Substitutions in an antibody Fv against a MafI family immunity protein

The binder covers a mostly helical surface of a MafI family immunity protein from Propionibacteriales. The helices present arginines, acidic residues, a tyrosine and a patch of glycine and alanine, while adjoining loops add a glutamate and prolines.

Target sequence, possibly one domain of the protein: MDLTSYEEIAGQLHGLLIRLDDRLPGKDITLIAEFIDANELGLALEQMADVLSEDEQPLAPDERADMLALVERMQMGNRVAGALRYCPPK

Starting Fv: VH: EVKLEESGGGLVQPGGSMKLSCAASGFTFSDYWMNWVRQSPEKGLEWVAEILTEKLRGAIYYAESVKERFTILRDDSKSSVYLQMNSLRAEDTGIYYCSRDLSSKGQYYTDYLDVWGAGTTVTVSS VL: DIQMTQSPTSLSASVGETVTITCRTSENVELDITWYQQKQGKSPQVLVYNNYNLEDGVPSRFSGSGSGTQYSLKINSLQPEDFGTYYCQHVYDLRITFGGGTKLEIK

A model of the two together, with the target as the first chain:
């Protein structure tokens, strides 16, 4: 994955943090932002999904699709997709 | 003994309607996600619909091929799941299975169909 | 949608042989694959879940493997009771998808 791809993914993750602000506790937003800034992009997305799953927070179709597009782009395991099964539709 | 029993299948004309039932026993039905899966010689196993628990707002998902024609319902007080099928087509012919989704959170997310009924046959023919 | 292509469509083998059934996916995304066995006239039964884990009561001659775009079910030392149809399955983006199936016939 090239440097431009890392910067694009980080931007998309920051955008998701803003869109999900009403569904993520402030402490988790801070931790996820720290992961992004440390270039731990996979951990950031996994933490985001795990927190949403634990609280069973709802997701709109476009929010779900955007998170799963990042899973594909980063060729991640099934942890995020599995977690999002516990996020009912908004 | 954990058991799922489907009923309500039979012969129906194209454009007709049919309602399938699945009665569950031997487990706490309200804790489990439930699915319908059908089988035909042409397509093998094909997922049809899923209904989640009340805790997850009873969320419902459909395969694209049946969306807006089929309705999945659950009644936890009767430990039952149903499939209302409208506007039936020849390609809907097959054996319809009710299945229990074994799902769990943890270090790994688990999600597979661990219990299946014997199936009920639906034949859509003129 | 992540499409799955299961191969071979049918397979003949002798008792005692080792066989491998494969599912290939359209995307290079790590999936959790479940393998089911369906004997003639019966409903499917799970063999392997999350790629590698044997369901309780499944003989150790069954094993799952794979990652990325290719996932496999291996049956060592084939027994007469192993004939039937095998399906791979995954869940992704709220959709459950099955492979097309592999009919295993014992010579």
């Amino acid at each position: 994955m090239d440097l431009t791809s890392y910067e694009e993914i980080a931007g998309q993750l920051h955008g998701l943090l803003i869109r999900l602000d009403d569904r993520l506790p402030g402490k988790d937003i801070t931790l996820i932002a720290e992961f992004i800034d440390a270039n731990e992009l996979g951990l950031a997305l996994e933490q985001m999904a795990d927190v949403l799953s634990e609280d069973e927070q709802p997701l709109a179709p476009d929010e779900r699709a955007d998170m799963l597009a990042l899973v594909e782009r980063m060729q991640m395991g099934n942890r995020v997709a599995g977690a999002l099964r516990y996020c009912p539709p908004k | 003994e954990v058991k799922l029993e489907e009923s309500g299948g039979g012969l129906v004309q194209p454009g007709g309607s049919m309602k399938l039932s699945c009665a569950a026993s031997g487990f706490t039905f309200s804790d489990y996600w439930m699915n319908w899966v059908r089988q035909s010689p042409e397509k093998g196993l094909e997922w049809v619909a899923e209904i989640l628990t009340e805790k997850l707002r009873g969320a419902i998902y459909y395969a694209e091929s049946v969306k807006e024609r089929f309705t999945i319902l659950r009644d936890d007080s009767k430990s039952s799941v149903y499939l209302q099928m409208n506007s039936l087509r020849a390609e809907d012919t097959g054996i319809y299975y009710c299945s229990r989704d074994l799902s769990s959170k943890g270090q790994y997310y688990t999600d597979y169909l661990d219990v299946w009924g014997a199936g009920t046959t639906v034949t859509v023919s003129s | 949608d992540i499409q799955m292509t299961q191969s071979p469509t049918s397979l003949s083998a002798s008792v005692g042989e080792t066989v491998t059934i494969t599912c290939r996916t359209s995307e290079n995304v790590e999936l959790d694959i479940t393998w089911y066995q369906q004997k003639q006239g019966k409903s499917p039964q799970v063999l392997v879940y999350n790629n590698y884990n044997l369901e309780d009561g499944v003989p150790s001659r069954f094993s799952g493997s794979g990652s990325g775009t290719q996932y496999s079910l291996k049956i060592n030392s084939l027994q007469p009771e192993d004939f039937g149809t095998y399906y791979c399955q995954h869940v992704y983006d709220l959709r459950i998808t099955f492979g097309g199936g592999t009919k295993l016939e014992i010579k």

All structures and changes in binding described here are predicted, not measured. Binder residues are marked HC (heavy chain) or LC (light chain), and unmarked residues belong to the target. Numbering runs sequentially along each chain and follows no antibody scheme.

The first candidate is HC L56V with LC E30N/L94Y. HC Leu56 rests against the target's Glu56 and Tyr86, LC Glu30 meets Gly77 and pairs backbones with Met76, and LC Leu94 lies against Arg64. Together these substitutions greatly weaken predicted binding. No reliable pose emerges, so the loss cannot be traced to any one contact.

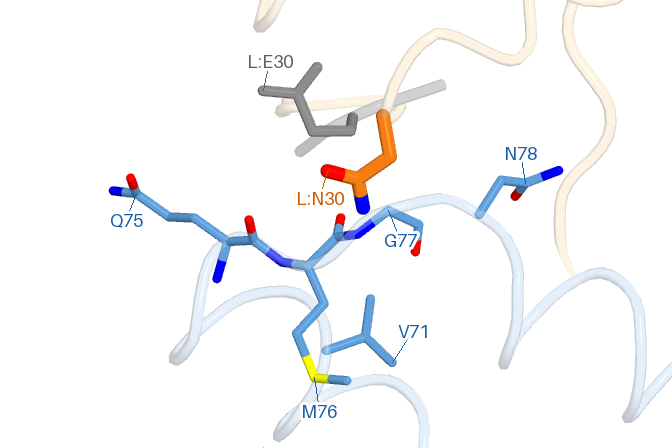
LC E30N overlaid on the earlier pose near Met76 and Gly77, with the old side chain gray, the new one orange and target residues blue. In every panel, a dashed line is a polar contact in that particular model; the description keeps to bonds found in a majority of the models.

LC E30Q/L94R changes the same light-chain contacts with Met76, Gly77 and Arg64. The result is likely a far poorer binder than the starting design. Its placement is uncertain, though an arginine brought close to Arg64 could be repelled.

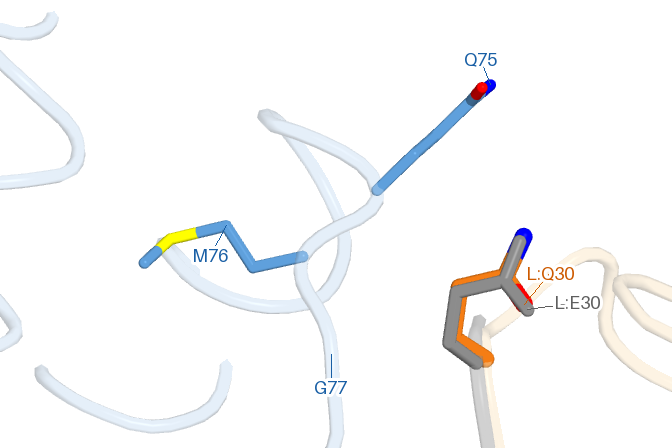
LC E30Q overlaid on the earlier pose beside Gln75, Met76 and Gly77.

HC W33Q/Y109Q replaces aromatic residues. HC Trp33 leans on Arg85 and Tyr86, while HC Tyr109 hydrogen-bonds to Ser53 and covers Arg79, Gly82, Ala83 and Tyr86. The binder carrying this pair is predicted to fall far short of the start. It finds no settled pose, plausibly because glutamine cannot supply the broad, flat surface of a ring.

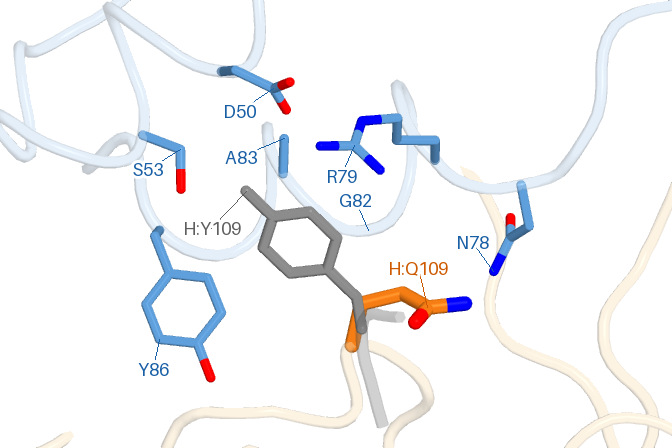
HC Y109Q overlaid on the earlier pose among Ser53, Arg79, Gly82 and Tyr86.

HC E50D/Y109H shortens HC Glu50, which forms a salt bridge with Arg85, and puts a smaller ring where HC Tyr109 reaches Ser53. This variant is expected to engage the target much less strongly than the start. The model cannot place it reliably; either shorter side chain may fail to reach its partner.

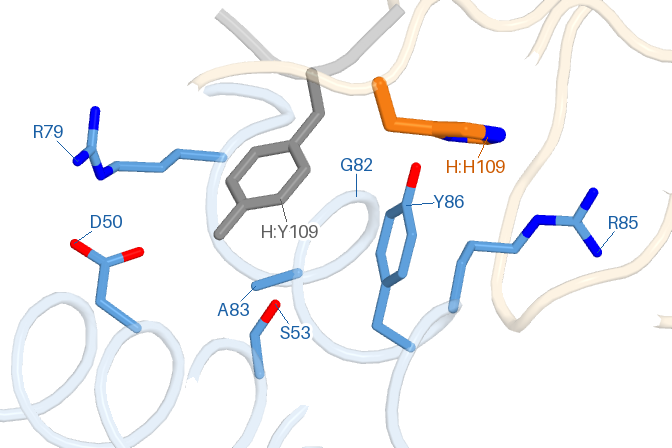
HC Y109H overlaid on the earlier pose near the target's Asp50, Ser53 and Tyr86.

HC K55R/K105I/Y109Q alters that tyrosine along with the lysines that pair with Glu56. HC Lys105 also touches Tyr86 and bonds to the Ser53 backbone. These substitutions sharply weaken computed binding. No dependable pose results, and losing both a positive charge and the ring is a possible cause.

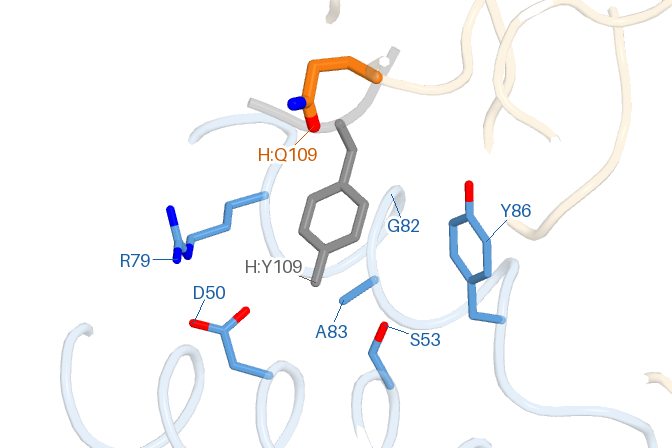
HC Y109Q overlaid on the earlier pose beside Ser53, Ala83 and Tyr86.

HC L56K with LC E30N/L94Y repeats the first candidate, except that lysine replaces the leucine against Glu56 and Tyr86. It is likely a much poorer binder than the start. The pose is unresolved, and any attraction to Glu56 appears insufficient to offset the packing or light-chain changes.

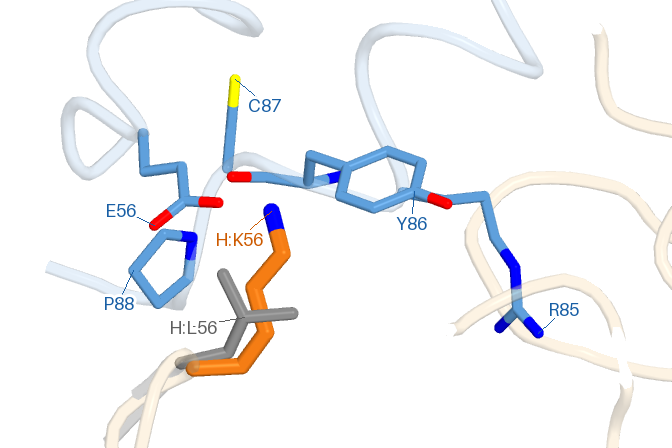
HC L56K overlaid on the earlier pose near the target's Glu56, Tyr86 and Pro88.

HC Y109T with LC V29N exchanges the ring over Gly82 and Ala83, and a valine touching Glu72, for small polar residues. This binder is modelled to underperform the start by a wide margin. Its position is uncertain, but threonine is probably too short to cover that patch.

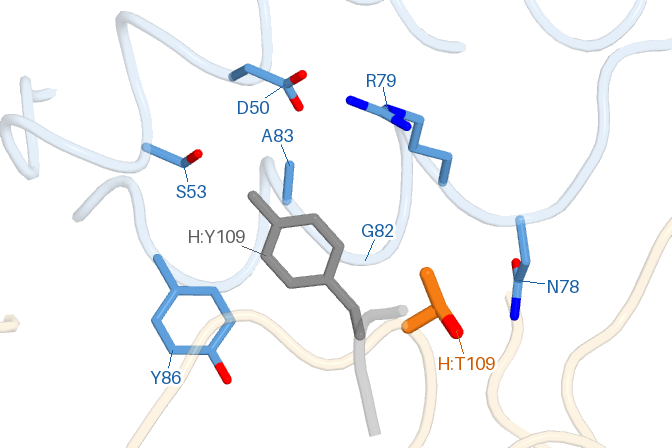
HC Y109T with Ser53, Arg79, Gly82, Ala83 and Tyr86.

LC L94N/I96W replaces the leucine against Arg64 and an isoleucine with no consistent target contact. The variant is predicted to engage the target more strongly than the start, and it becomes the best design so far. LC Asn94 hydrogen-bonds to Arg85, which LC Trp96 only grazes. HC Tyr109 gains packing against Ser53, while LC Val29 and LC Asp32 lose theirs against Glu72 and Asn78, respectively. An amide suits the arginine's hydrogen-bond donors and may explain the gain, although neither substitution is tested alone.

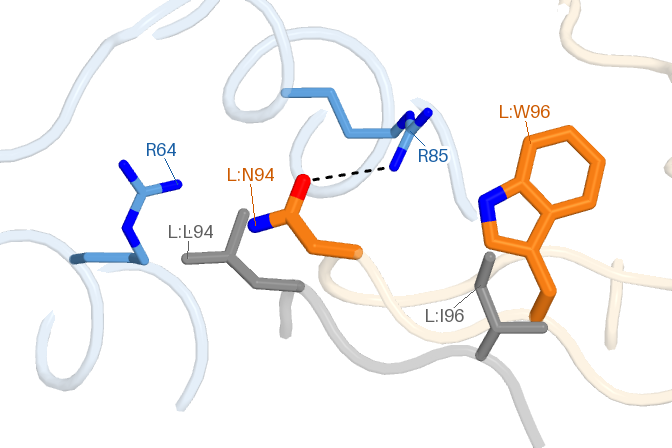
LC L94N/I96W with Arg64 and Arg85.

On this new background, HC W33Y/K55Y changes the tryptophan against Arg85 and Tyr86 and a lysine paired with Glu56. The substitutions greatly weaken predicted binding. The Fv adopts a different pose, with HC Tyr33 against Asn78 and HC Tyr55 against Arg79, suggesting that one or both original residues help set its orientation.

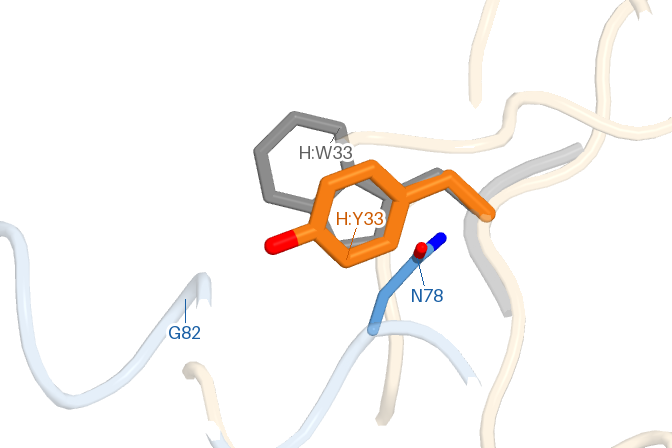
HC W33Y near Asn78 and Gly82, with the old binder overlaid on the new pose.

HC G106D with LC D93F replaces a glycine that brushes Arg79 and an aspartate resting on Leu68. This is likely a far poorer binder than the best design so far. LC Phe93 lies against Arg64, Leu68, Leu84 and Arg85, and its backbone bonds to Arg85. However, the hydrogen bonds from LC Asn94 to Arg85 and from the HC Gln107 backbone to Arg79 disappear. Added packing apparently does not repay the disturbed polar contacts.

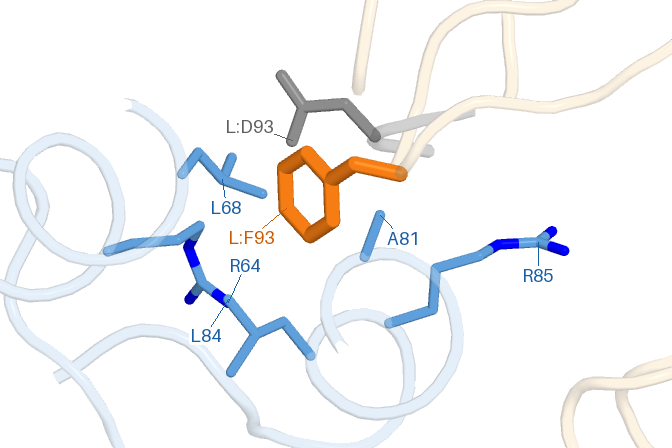
LC D93F among Arg64, Leu68, Leu84 and Arg85.

LC D93R/N94I reverses the charge beside Leu68 and replaces the asparagine bonded to Arg85. The binder carrying them is computed to fall far behind the best design so far. No pose is trustworthy, but isoleucine has no side-chain hydrogen bond to offer, and the arginine may be repelled by Arg64.

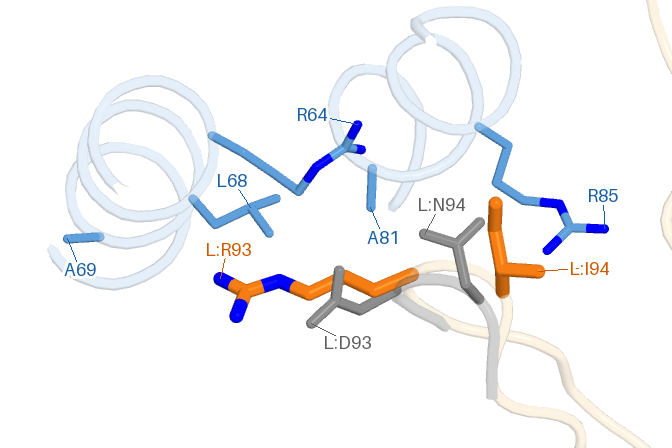
LC D93R/N94I overlaid on the earlier pose near Arg64, Leu68 and Arg85.

HC S104N with LC E55A changes a serine whose backbone bonds to Tyr86 and a glutamate without a stable target contact. The variant is expected to bind much less strongly than the best design so far. HC Asn104 only skims Tyr86, and LC Ala55 makes no lasting contact. HC Gln107 loses its bond to Arg79 and HC Tyr109 its packing against Ser53, which suggests a shift in their loop, CDR-H3.

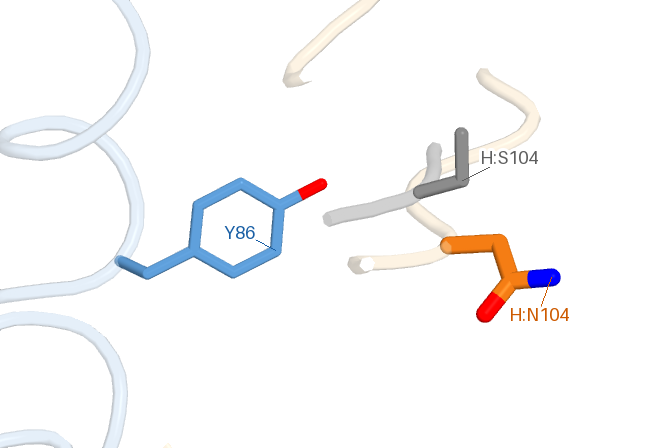
HC S104N beside Tyr86.

HC Y109L with LC Y92V/N94L introduces aliphatic side chains. At this stage HC Tyr109 bonds to the target's Asp50 and Ser53, LC Tyr92 rests on Ala81, and LC Asn94 bonds to Arg85. The substitutions severely weaken modelled binding. The pose is undetermined, perhaps because these side chains cannot replace the hydrogen bonds.

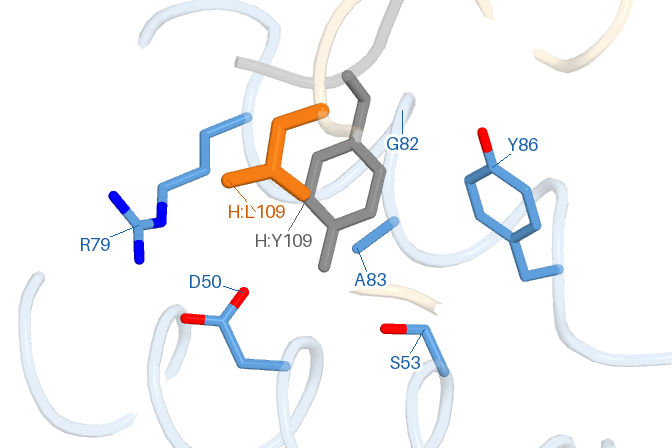
HC Y109L with the target's Asp50, Ser53, Arg79 and Tyr86.

HC S104R/K105R/D111F alters the serine bonded to Tyr86, the lysine contacting Ser53, Glu56 and Tyr86, and an aspartate paired with Arg85. The result is likely a better binder than the best design so far, and it is carried forward. HC Arg104 keeps the backbone bond to Tyr86. HC Arg105 retains the lysine's contacts, adding a salt bridge to Glu54 and a bond to the Ser53 side chain. HC Phe111 gives up the salt bridge and lies across Gly82, Arg85 and Tyr86. Nearby, the HC Gly106 backbone gains a bond to Arg79, while HC Ser103 loses its bond to Tyr86. Arginine's wider reach and the new aromatic surface may both contribute.

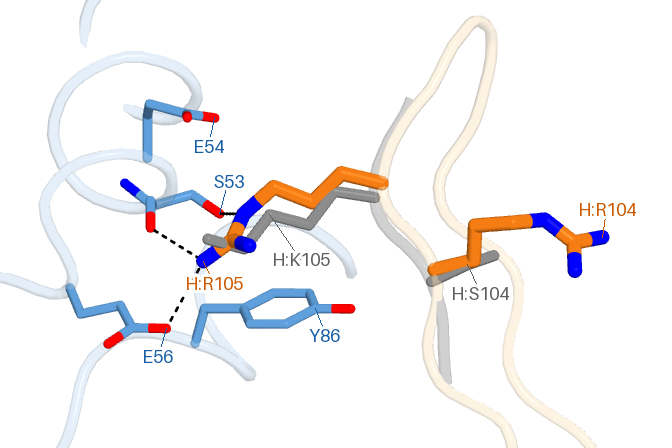
HC S104R/K105R with Ser53, Glu54, Glu56 and Tyr86.

HC L52V/L56K/R105Y replaces a leucine grazing Arg85, another against Glu56, Tyr86 and Pro88, and the arginine bridging Glu54 and Glu56. This binder is predicted to do far worse than the best design so far. It has no convincing pose; the loss of arginine's salt bridges or leucine's packing could be responsible.

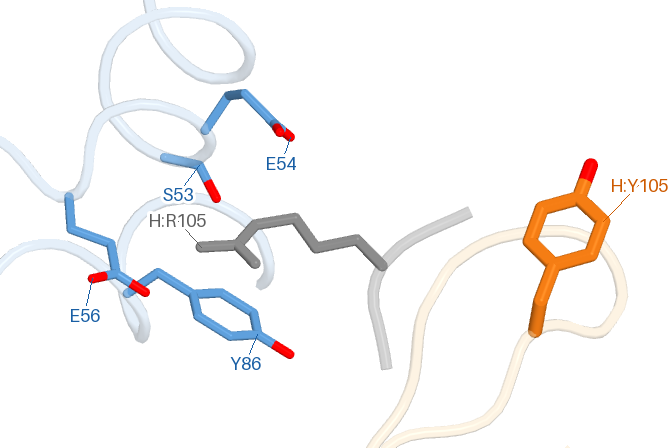
HC R105Y overlaid on the earlier pose near Ser53, Glu54, Glu56 and Tyr86.

HC D101L/Q107E changes an aspartate paired with Arg85 and the glutamine whose backbone bonds to Arg79. The variant is computed to engage the target more strongly than the best design so far, and it is kept. HC Leu101 makes only glancing contact with Arg85, HC Glu107 preserves the backbone bond, and HC Ser103 regains its bond to Tyr86. These contacts do not fully explain the gain. Leucine may be easier to bury than aspartate, and glutamate may benefit from the charge of Arg79.

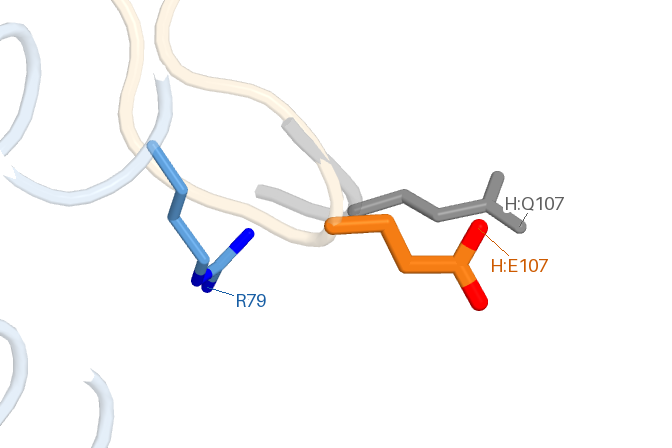
HC Q107E beside Arg79.

The best design overall carries HC D101L/S104R/K105R/Q107E/D111F and LC L94N/I96W. It is predicted to bind far better than the start, with a confidently modelled interface.

Final Fv: VH: EVKLEESGGGLVQPGGSMKLSCAASGFTFSDYWMNWVRQSPEKGLEWVAEILTEKLRGAIYYAESVKERFTILRDDSKSSVYLQMNSLRAEDTGIYYCSRLLSRRGEYYTFYLDVWGAGTTVTVSS VL: DIQMTQSPTSLSASVGETVTITCRTSENVELDITWYQQKQGKSPQVLVYNNYNLEDGVPSRFSGSGSGTQYSLKINSLQPEDFGTYYCQHVYDNRWTFGGGTKLEIK

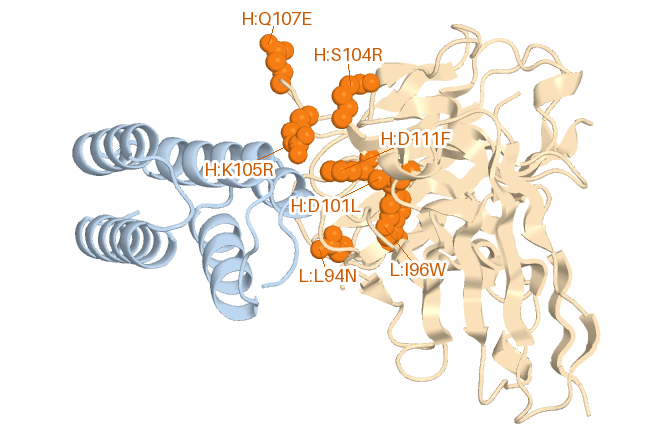
The final complex, with the target pale blue, the binder pale orange and side chains that differ from the start as orange spheres.

The predictions favor an interface built around the target's Arg85 and Tyr86. Aromatic HC Trp33 and HC Phe111 cover both, while acidic HC Glu50 and the amide of LC Asn94 give Arg85 its polar partners. Not every salt bridge to Arg85 appears necessary, since HC positions 101 and 111 accept hydrophobic residues. The models also favor tyrosine at HC 109, with its ring over Gly82 and Ala83 and a hydrogen bond to the target's Asp50. Positive side chains suit HC 55 and 105, facing Glu56, and the CDR-H3 backbone is best left able to bond with Arg79 and Tyr86.

Because every candidate combines substitutions, these preferences are inferences. With that limit, the predictions favor avoiding smaller side chains at HC 33 and 109, uncharged ones at HC 105, loss of leucine at HC 56, arginine at LC 93 or 94 near Arg64, and extra bulk that costs the surrounding hydrogen bonds.